# Swaps in a minibinder for a nicotinate-nucleotide adenylyltransferase

Target, a probable nicotinate-nucleotide adenylyltransferase from Maridesulfovibrio salexigens: MKIGLFGGSFNPVHLTHLDVANGVLKRLGLDKVLFVPAGNPYHKEQGEMLSAELRYELVKKAVQGCSGLGVSDIDISADGPTYTVDTLREASRRYPDAELYFIMGQDSLETFTTWKGWQSIPELANVVAVSRAEADHGAMSQELKRIFPEVVESGQDVWQMKGGKSIYIIGDFDFVISSTLVREEWKKGRDVSKLVPKAVAECMNEKGDKLKKFWR

Starting binder, 94 residues: RRRFSEREIRKFLRELLRLIARIARDGPDESDEETRREFREFLRGLGLNKEELKRIKELLEEFEEDSGYFSNAGELLRRLMKNARRAIDELIEE

Co-folded model of the target and the binder:
């Protein structure tokens, strides 16, 4: 079983997040992609961050009826992990027979070596880096070699780690929507149904005043 | 008015993130003032106008929001991101 883990703040989740999850699911032939909403508190100064419970609820609404997509509470439970390496260890414990795929934005590779336990992450999961543009194999291979001296290109947009796990570069996603755009349009009273799933838009409108306490 | 395309500004963001990672690796004990000076010097070298500086700050804030989901941002990375934002603000205010 191949399970993708798509971590994020999802403040709120939007259609580009779904496009990425669906794209990775299909292009890598994964059985499932789980959204993993961040818990408390990765950044004290993230400004307009909804509670973990609200973000989880919105993601749950977003993936309802989406074949192969789900949501995980690994990071938002009371005893949940704080760091990605611990999230992946918990995921390995919950899904001991699964081949895990950790999904992140390509920009995160630039800071990857600053992550707690970063050397353990590719031992726990394959890595999927997503971007706006078609991947530049030469530039990315050099960056990957800086981070992991023994990485070897094993196919188009695929590099293999010594331990057998792979790093995938998947481009061509259209990143026209951001959570900031959704929040700004919603605060102005504008219809966000072109930016988020219908069920998410309805939930946001039903919660109205509750969301305004965070996004004001 | 912006002279650089969105693609070019996003490339500058990636270069800024690479600088942040380098400082984290090579100078984790640098003072906040020292790191802000390094960020200002890097950003000045790009020749960004105020609109472009505001855009790269917005993109950095979006990255910080999403990087929280990686549970990867230890205290050092968070401090460096804050200093980068403050360096951008200082340049905008000049």
């Amino acid at each position: 079983m191949k399970i993708g883990l798509f971590g994020g703040s999802f403040n709120p989740v939007h259609l580009t997040h779904l496009d990425v999850a669906n794209g990775v699911l299909k292009r890598l032939g994964l059985d499932k992609v789980l959204f993993v909403p961040a818990g408390n508190p990765y950044h004290k100064e993230q400004g307009e961050m909804l509670s973990a419970e609200l973000r989880y609820e919105l993601v749950k609404k977003a993936v309802q009826g989406c074949s192969g997509l789900g949501v995980s509470d690994i990071d938002i439970s009371a005893d949940g992990p704080t760091y990605t390496v611990d999230t992946l260890r918990e995921a390995s414990r919950r899904y001991p027979d699964a081949e895990l795929y950790f999904i992140m934005g390509q920009d995160s590779l630039e800071t990857f070596t600053t992550w707690k336990g970063w050397q353990s992450i590719p031992e726990l999961a394959n890595v999927v880096a997503v971007s706006r543009a078609e991947a530049d194999h030469g530039a990315m291979s050099q960056e990957l070699k800086r981070i992991f001296p023994e990485v070897v290109e094993s196919g188009q947009d695929v590099w293999q780690m010594k331990g057998g796990k792979s790093i995938y570069i998947i481009g061509d996603f259209d990143f026209v929507i951001s959570s900031t755009l959704v929040r700004e349009e919603w605060k102005k009273g504008r219809d966000v149904s072109k930016l988020v799933p219908k069920a998410v838009a309805e939930c946001m409108n039903e919660k109205g005043d509750k969301l305004k306490k965070f996004w004001r | 008015r912006r002279r650089f395309s969105e693609r070019e500004i996003r490339k500058f963001l990636r270069e800024l993130l690479r600088l942040i990672a380098r400082i984290a690796r090579d100078g984790p004990d640098e003072s906040d003032e020292e790191t802000r000076r390094e960020f200002r010097e890097f950003l000045r070298g790009l020749g960004l106008n105020k609109e472009e500086l505001k855009r790269i700050k917005e993109l950095l804030e979006e990255f910080e929001e999403d990087s929280g989901y990686f549970s990867n941002a230890g205290e050092l990375l968070r401090r460096l991101m804050k200093n980068a934002r403050r360096a951008i603000d200082e340049l905008i205010e000049e």

The site included a helical stretch of the target carrying Asp107, Ser108, Glu110 and Thr111, which faced binder helices 1 and 3. Binder helix 3 also reached the target's Ser9 and Arg183, while helix 4 lay near its Gly7, Thr82 and Trp115.

All structures and effects described here came from computation, not from experiment. Each round made several swaps in the template, the best design up to that point.

## 1. E65R/D66Q/F70L

The E65R/D66Q/F70L variant was predicted to bind more weakly than the template. Binder Glu65 had formed a salt bridge with the target's Arg183. Arginine hydrogen-bonded to target Thr180 but brought two positive charges together, a likely cost. Binder Gln66 made little contact, Leu70 met target Gln46, and the pose shifted.

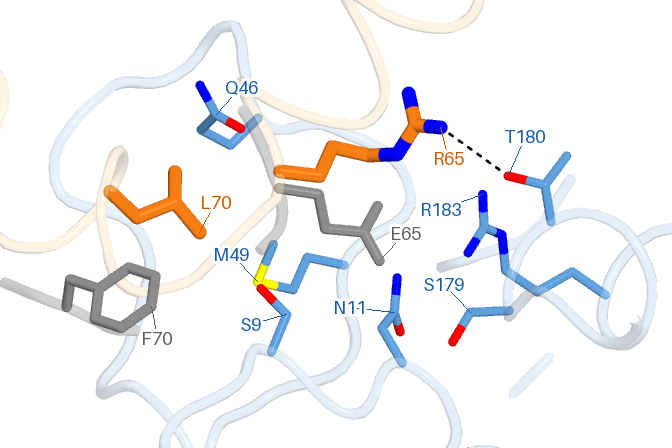
E65R and F70L near target Ser9, Gln46, Thr180 and Arg183, with old side chains gray, new ones orange and target residues blue. These views use one predicted model apiece and draw its polar contacts as dashes; a bond that most other predictions lack is treated as absent in the text.

## 2. L17H/R18E

With L17H/R18E, predicted binding went down sharply. Binder His17 still lay against the target's Glu110 and Thr111, as leucine had, but was more polar. The charge reversal at 18 removed a salt bridge to target Glu110 and put an acid near Glu143, which probably suited this acidic patch poorly. The binder also moved.

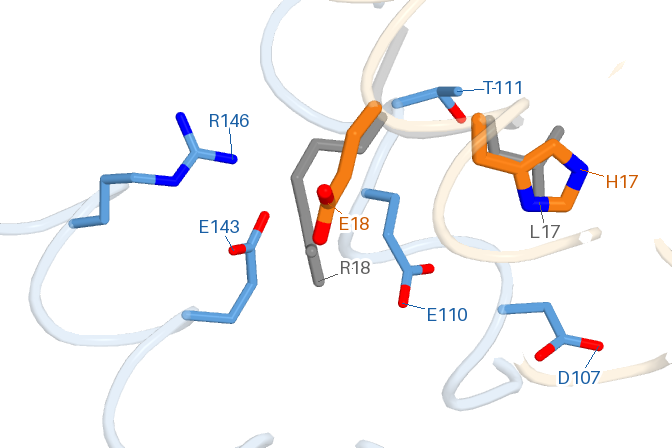
L17H and R18E beside target Glu110, Thr111, Glu143 and Arg146.

## 3. L17Q/R85E

In the models, L17Q/R85E appeared to compromise binding severely. Binder Gln17 kept leucine's contact with target Glu110 but lost Thr111, and binder Arg14 let go of target Asp107. Position 85 had hardly reached the target, so the loss of nonpolar packing at 17 was the likelier cause.

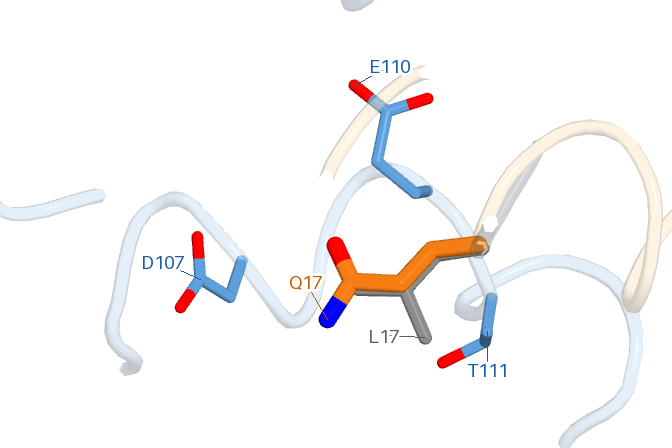
L17Q with target Asp107, Glu110 and Thr111.

## 4. R14Y/S71E

The computed outcome for R14Y/S71E, relative to the template, was a loss. Binder Tyr14 traded the salt bridge to target Asp107 for hydrogen bonds to Gln106 and Asp107. Binder Ser71 had hydrogen-bonded to the backbone of target Thr82. Glutamate gave that up and sat against Ala38, close to Asp75, where it may have been repelled.

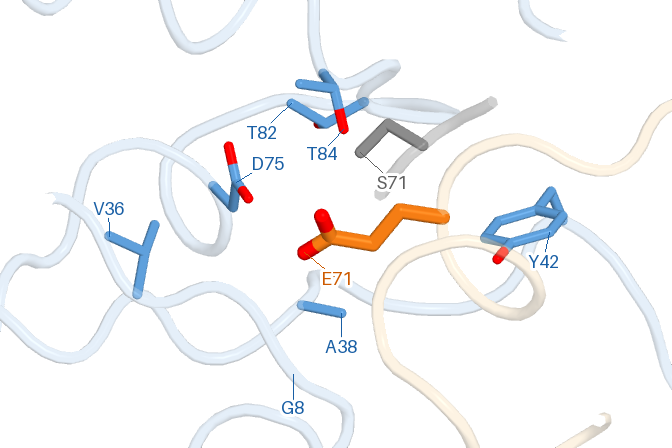
S71E among target Ala38, Asp75 and Thr82.

## 5. F63Y/S71R

With F63Y/S71R in place, the target was predicted to be engaged less well than by the template. Binder Phe63 had rested on the target's Asp107, Ser108 and Thr111. Tyrosine hydrogen-bonded to Thr111 but no longer covered Ser108. Binder Arg71 touched target Thr82 without serine's backbone hydrogen bond, so either swap could have been responsible.

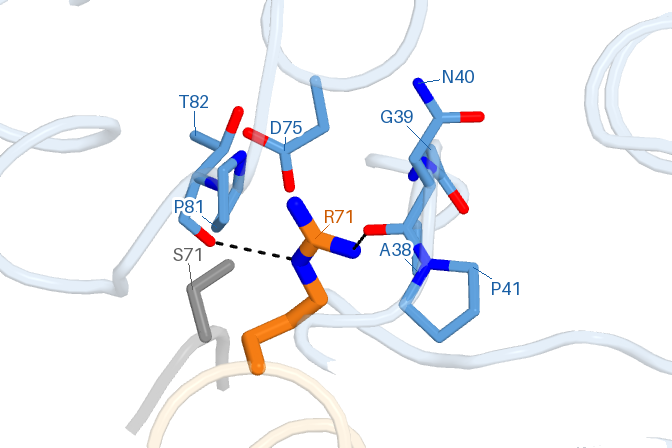
S71R near target Ala38, Asp75 and Thr82.

## 6. R14N/L17H/R18Q

Modelled binding after R14N/L17H/R18Q deteriorated greatly. Binder Asn14 scarcely reached the target's Asp107, His17 lost Thr111, and Gln18 held Glu110 by a hydrogen bond in place of a salt bridge. Helix 1 thus gave up both nonpolar packing and positive charge against an acidic surface.

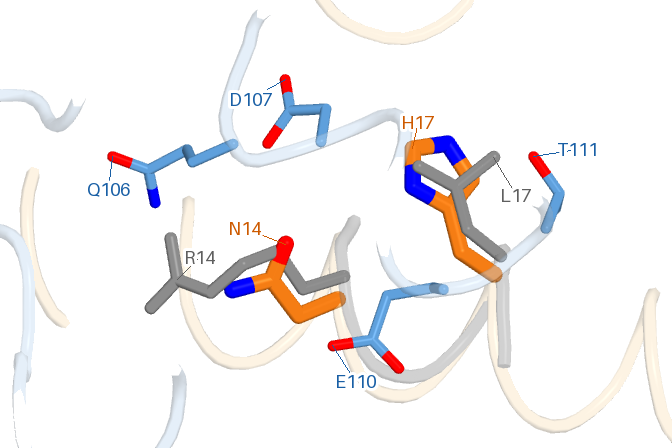
R14N and L17H facing target Gln106, Asp107, Glu110 and Thr111.

## 7. R14H/E58L/E65Y

Against the template, the R14H/E58L/E65Y variant was expected to bind more weakly. Binder His14 replaced its salt bridge with hydrogen bonds to target Gln106 and Asp107, and Leu58 only grazed Thr180. Binder Tyr65 leaned on target Met49 and kept the backbone bond to Ser9, but lacked the charge to pair with Arg183, a plausible source of the loss.

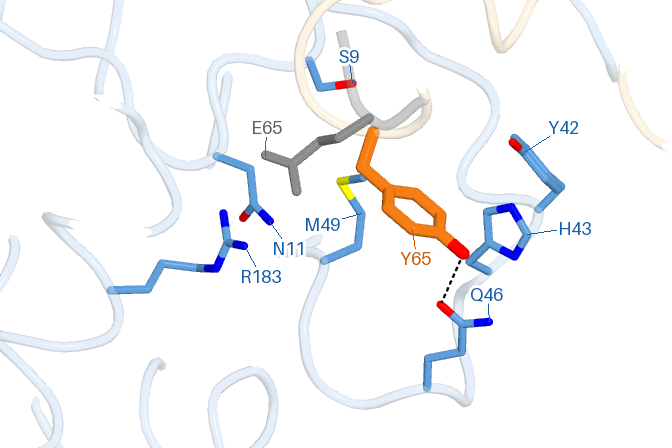
E65Y with target Ser9, Met49 and Arg183.

## 8. L17N/F63T/E65S

Predicted binding fell steeply with L17N/F63T/E65S. Binder Asn17 lost target Thr111, Thr63 barely reached Asp107, and Ser65 kept its backbone bond to Ser9 but had no salt bridge to Arg183. Every new side chain was small and polar, and their separate costs could not be told apart.

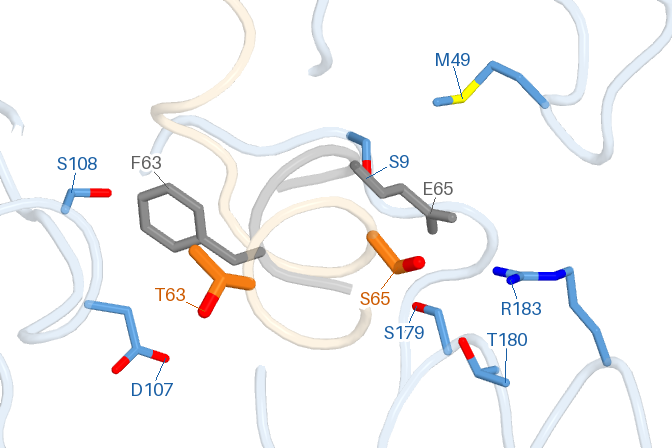
F63T and E65S near target Ser9, Asp107, Ser108 and Arg183.

## 9. F63I/F70W/R78E

By the calculations, F63I/F70W/R78E appeared to weaken binding. Binder Ile63 retained target Asp107 but not Ser108 or Thr111. Binder Trp70 gained packing against the target's Ala38, Pro41 and Met49, and Glu78 added Lys44 to the existing His43 contact. The pose shifted, and these additions apparently did not make up for what was lost.

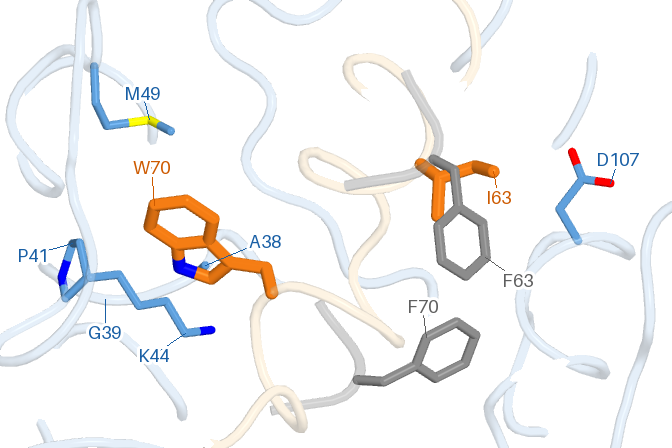
F63I and F70W near target Ala38, Pro41, Met49 and Asp107, with the old binder overlaid on the new pose.

## 10. E62Q/F63L

The predicted result of E62Q/F63L was a loss relative to the template. Binder Gln62 settled against target Ser178, which glutamate had only brushed. Leu63, like isoleucine, kept only target Asp107. This suggested that hydrophobicity was not enough at 63, and that the broad phenyl ring was needed to span the patch.

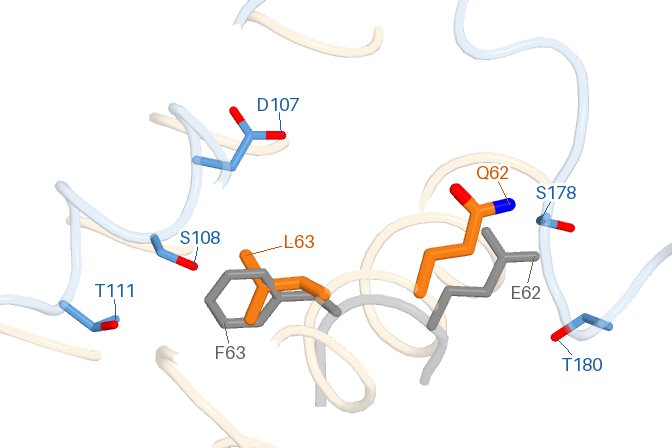
E62Q and F63L with target Asp107, Ser108, Thr111 and Ser178.

## 11. R10H/R85S

With R10H/R85S in place, the modelled binder engaged the target about as well as the template did. Binder His10 hydrogen-bonded to target Arg132, removing a pairing of like charges, and Ser85 made no lasting contact. Binder Arg14 lost its salt bridge to target Asp107, with no net penalty.

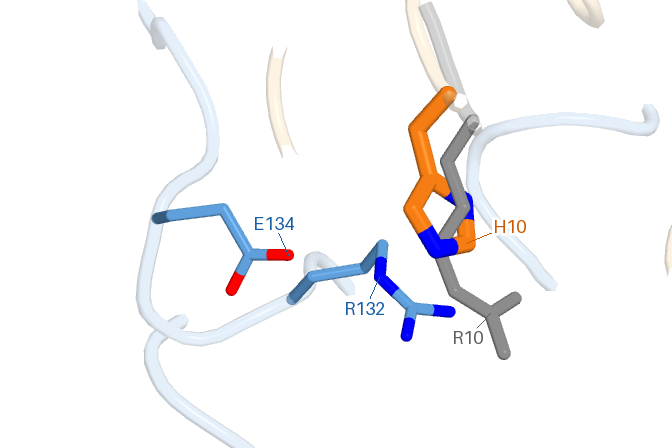
R10H beside target Arg132 and Glu134.

## 12. R14A/A73V

Computed binding after R14A/A73V remained comparable. Binder Ala14 kept contact with target Glu110 but lost Asp107, against which binder Leu17 now packed. Binder Val73, like alanine, only skimmed target Tyr83. The Arg14 salt bridge therefore looked dispensable, which pointed to the accompanying swaps in rounds 4, 6 and 7.

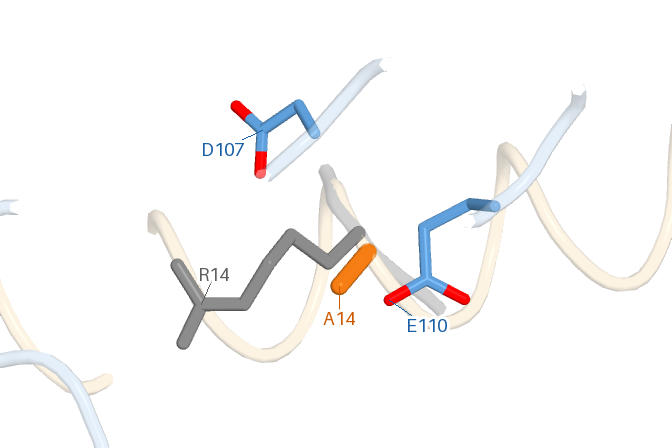
R14A with target Asp107 and Glu110.

## 13. R18Y/E65D

The R18Y/E65D variant was predicted to bind far more weakly than the template. Binder Asp65 preserved the salt bridge to target Arg183 and a backbone bond to Ser9. Binder Tyr18 lost the salt bridge to target Glu110 and hardly touched it, making 18 the stronger suspect, although the shorter acid at 65 was not ruled out.

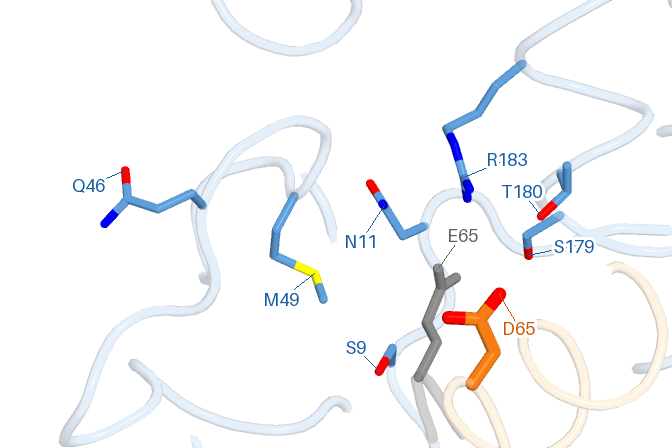
E65D near target Ser9, Ser179 and Arg183.

## 14. E64M/S67A/F70A

With E64M/S67A/F70A, predicted binding went up, and this variant became the template. Binder Ala67 packed against the target's Gly7 and Phe102, where serine had made no stable contact. Met64 and Ala70 touched the target only lightly. The pose shifted, and binder Glu65 now bonded backbone to backbone with target Ser9. Losing a hydroxyl at 67 and a bulky ring at 70 may have let helix 4 seat better, though no swap was tested alone.

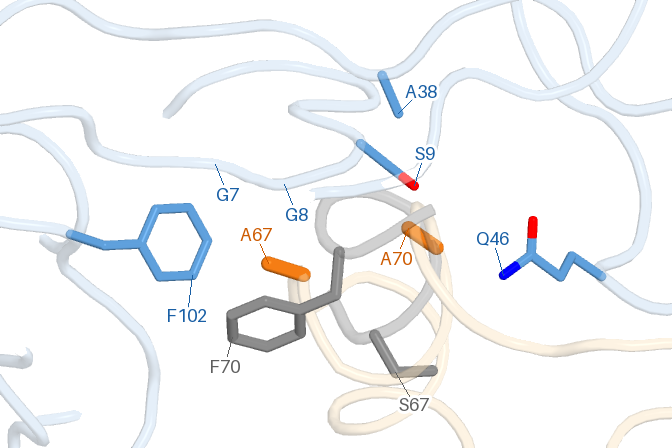
S67A and F70A near target Gly7, Ser9, Ala38 and Phe102, with the old binder overlaid on the new pose.

## 15. S5T/F63Y/S71R

In the models, S5T/F63Y/S71R appeared to compromise binding heavily. Binder position 5 stayed off the interface, and Tyr63 again hydrogen-bonded to target Thr111 while losing Ser108. Ser71 made only light contacts in this template, whereas arginine reached the target's Val36 backbone and formed a salt bridge with Asp75. However, binder Glu65 and Asp66 lost hydrogen bonds to target Ser179 and Gly105, so the larger side chains may have disturbed the neighbouring fit.

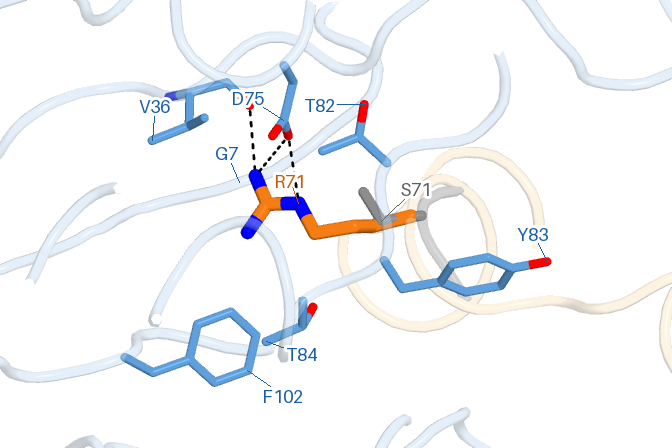
S71R among target Val36, Asp75, Thr82 and Thr84.

## 16. R10V/L77M

The computed outcome for R10V/L77M was a gain over the template, and both swaps were carried forward. Binder Val10 kept the packing on target Arg132 without a positive charge, and binder Glu62 formed a salt bridge with that arginine. Binder Met77 rested on target Thr114, which leucine had barely reached. Relief of repulsion was probably not the whole explanation, since the His10 variant had shown no gain.

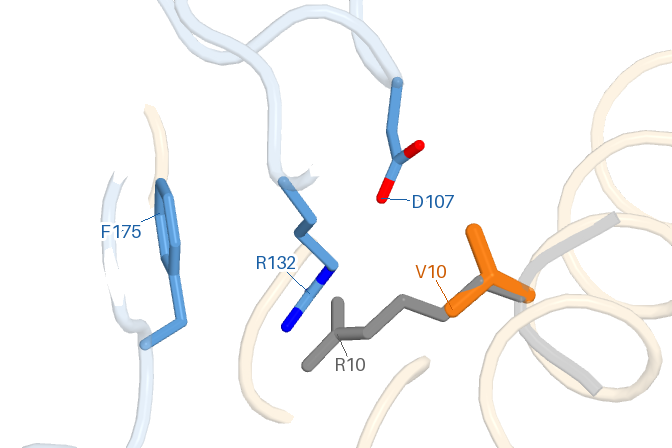
R10V with target Asp107, Arg132 and Phe175.

## 17. L13F/L59F

With L13F/L59F in place, the target was expected to be engaged less well than by the template. Binder Phe13 and Phe59 packed against target Asp107 and Arg132 respectively, which the leucines had only grazed. These added contacts did not explain the loss.

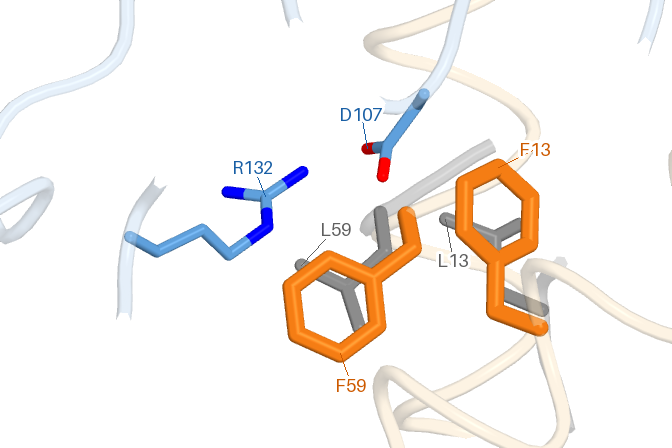
L13F and L59F beside target Asp107 and Arg132.

## 18. V10A/E65L

Predicted binding after V10A/E65L deteriorated. Binder Ala10 hardly reached target Arg132, and binder Glu62 lost its salt bridge there. Binder Leu65 kept backbone bonding to target Ser9, but could neither hydrogen-bond to Ser179 nor pair with Arg183. Both swaps plausibly contributed.

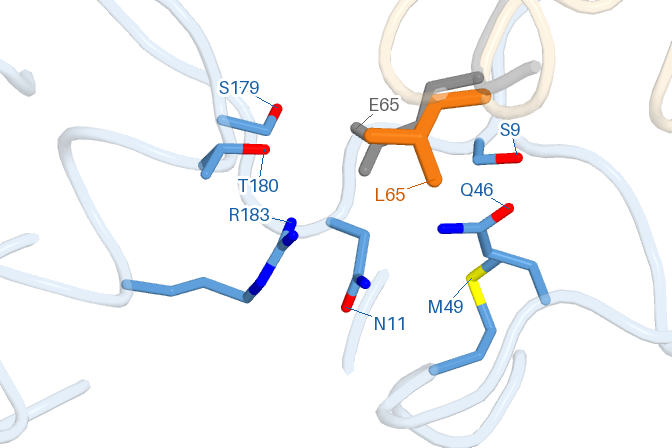
E65L near target Ser9, Ser179 and Arg183.

## Best design

The round 16 design was best overall, carrying R10V/E64M/S67A/F70A/L77M. It was predicted to bind better than the starting binder, and its interface was modelled with confidence.

Its sequence: RRRFSEREIVKFLRELLRLIARIARDGPDESDEETRREFREFLRGLGLNKEELKRIKELLEEFMEDAGYASNAGELMRRLMKNARRAIDELIEE

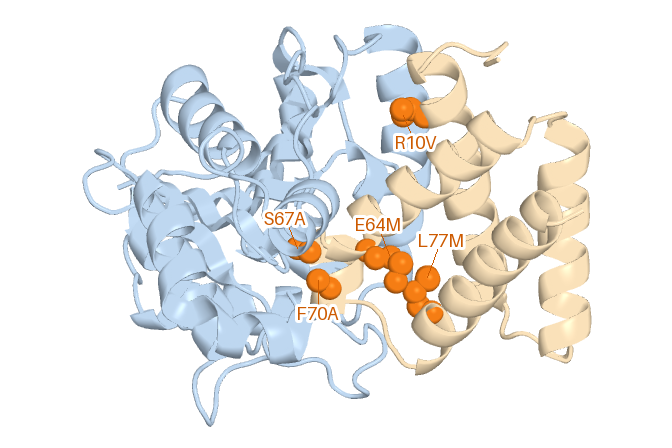
The whole final complex, with the target pale blue, the binder pale orange and side chains that differ from the start as orange spheres.

## What the predictions favored

Because swaps always came in groups, these preferences were inferred. The predictions favored nonpolar binder residues Leu17 and Phe63 on the target's Asp107 to Thr111 stretch, positive Arg18 opposite target Glu110, and negative Glu65 opposite target Arg183. Every variant that changed one of these fared worse, while binder Arg14 appeared replaceable.

Around that core, the models favored alanines at binder positions 67 and 70 near the target's Gly7 loop, and a small serine at 71. They also favored uncharged Val10 and acidic Glu62 at target Arg132, and Met77 against target Thr114.

The changes to avoid were polar residues at binder position 17, loss of the charge at 18 or 65, replacement of the phenyl ring at 63, and long charged side chains at 71. Added bulk at 13, 59 or 70 made new contacts, but those variants were still predicted to bind more weakly.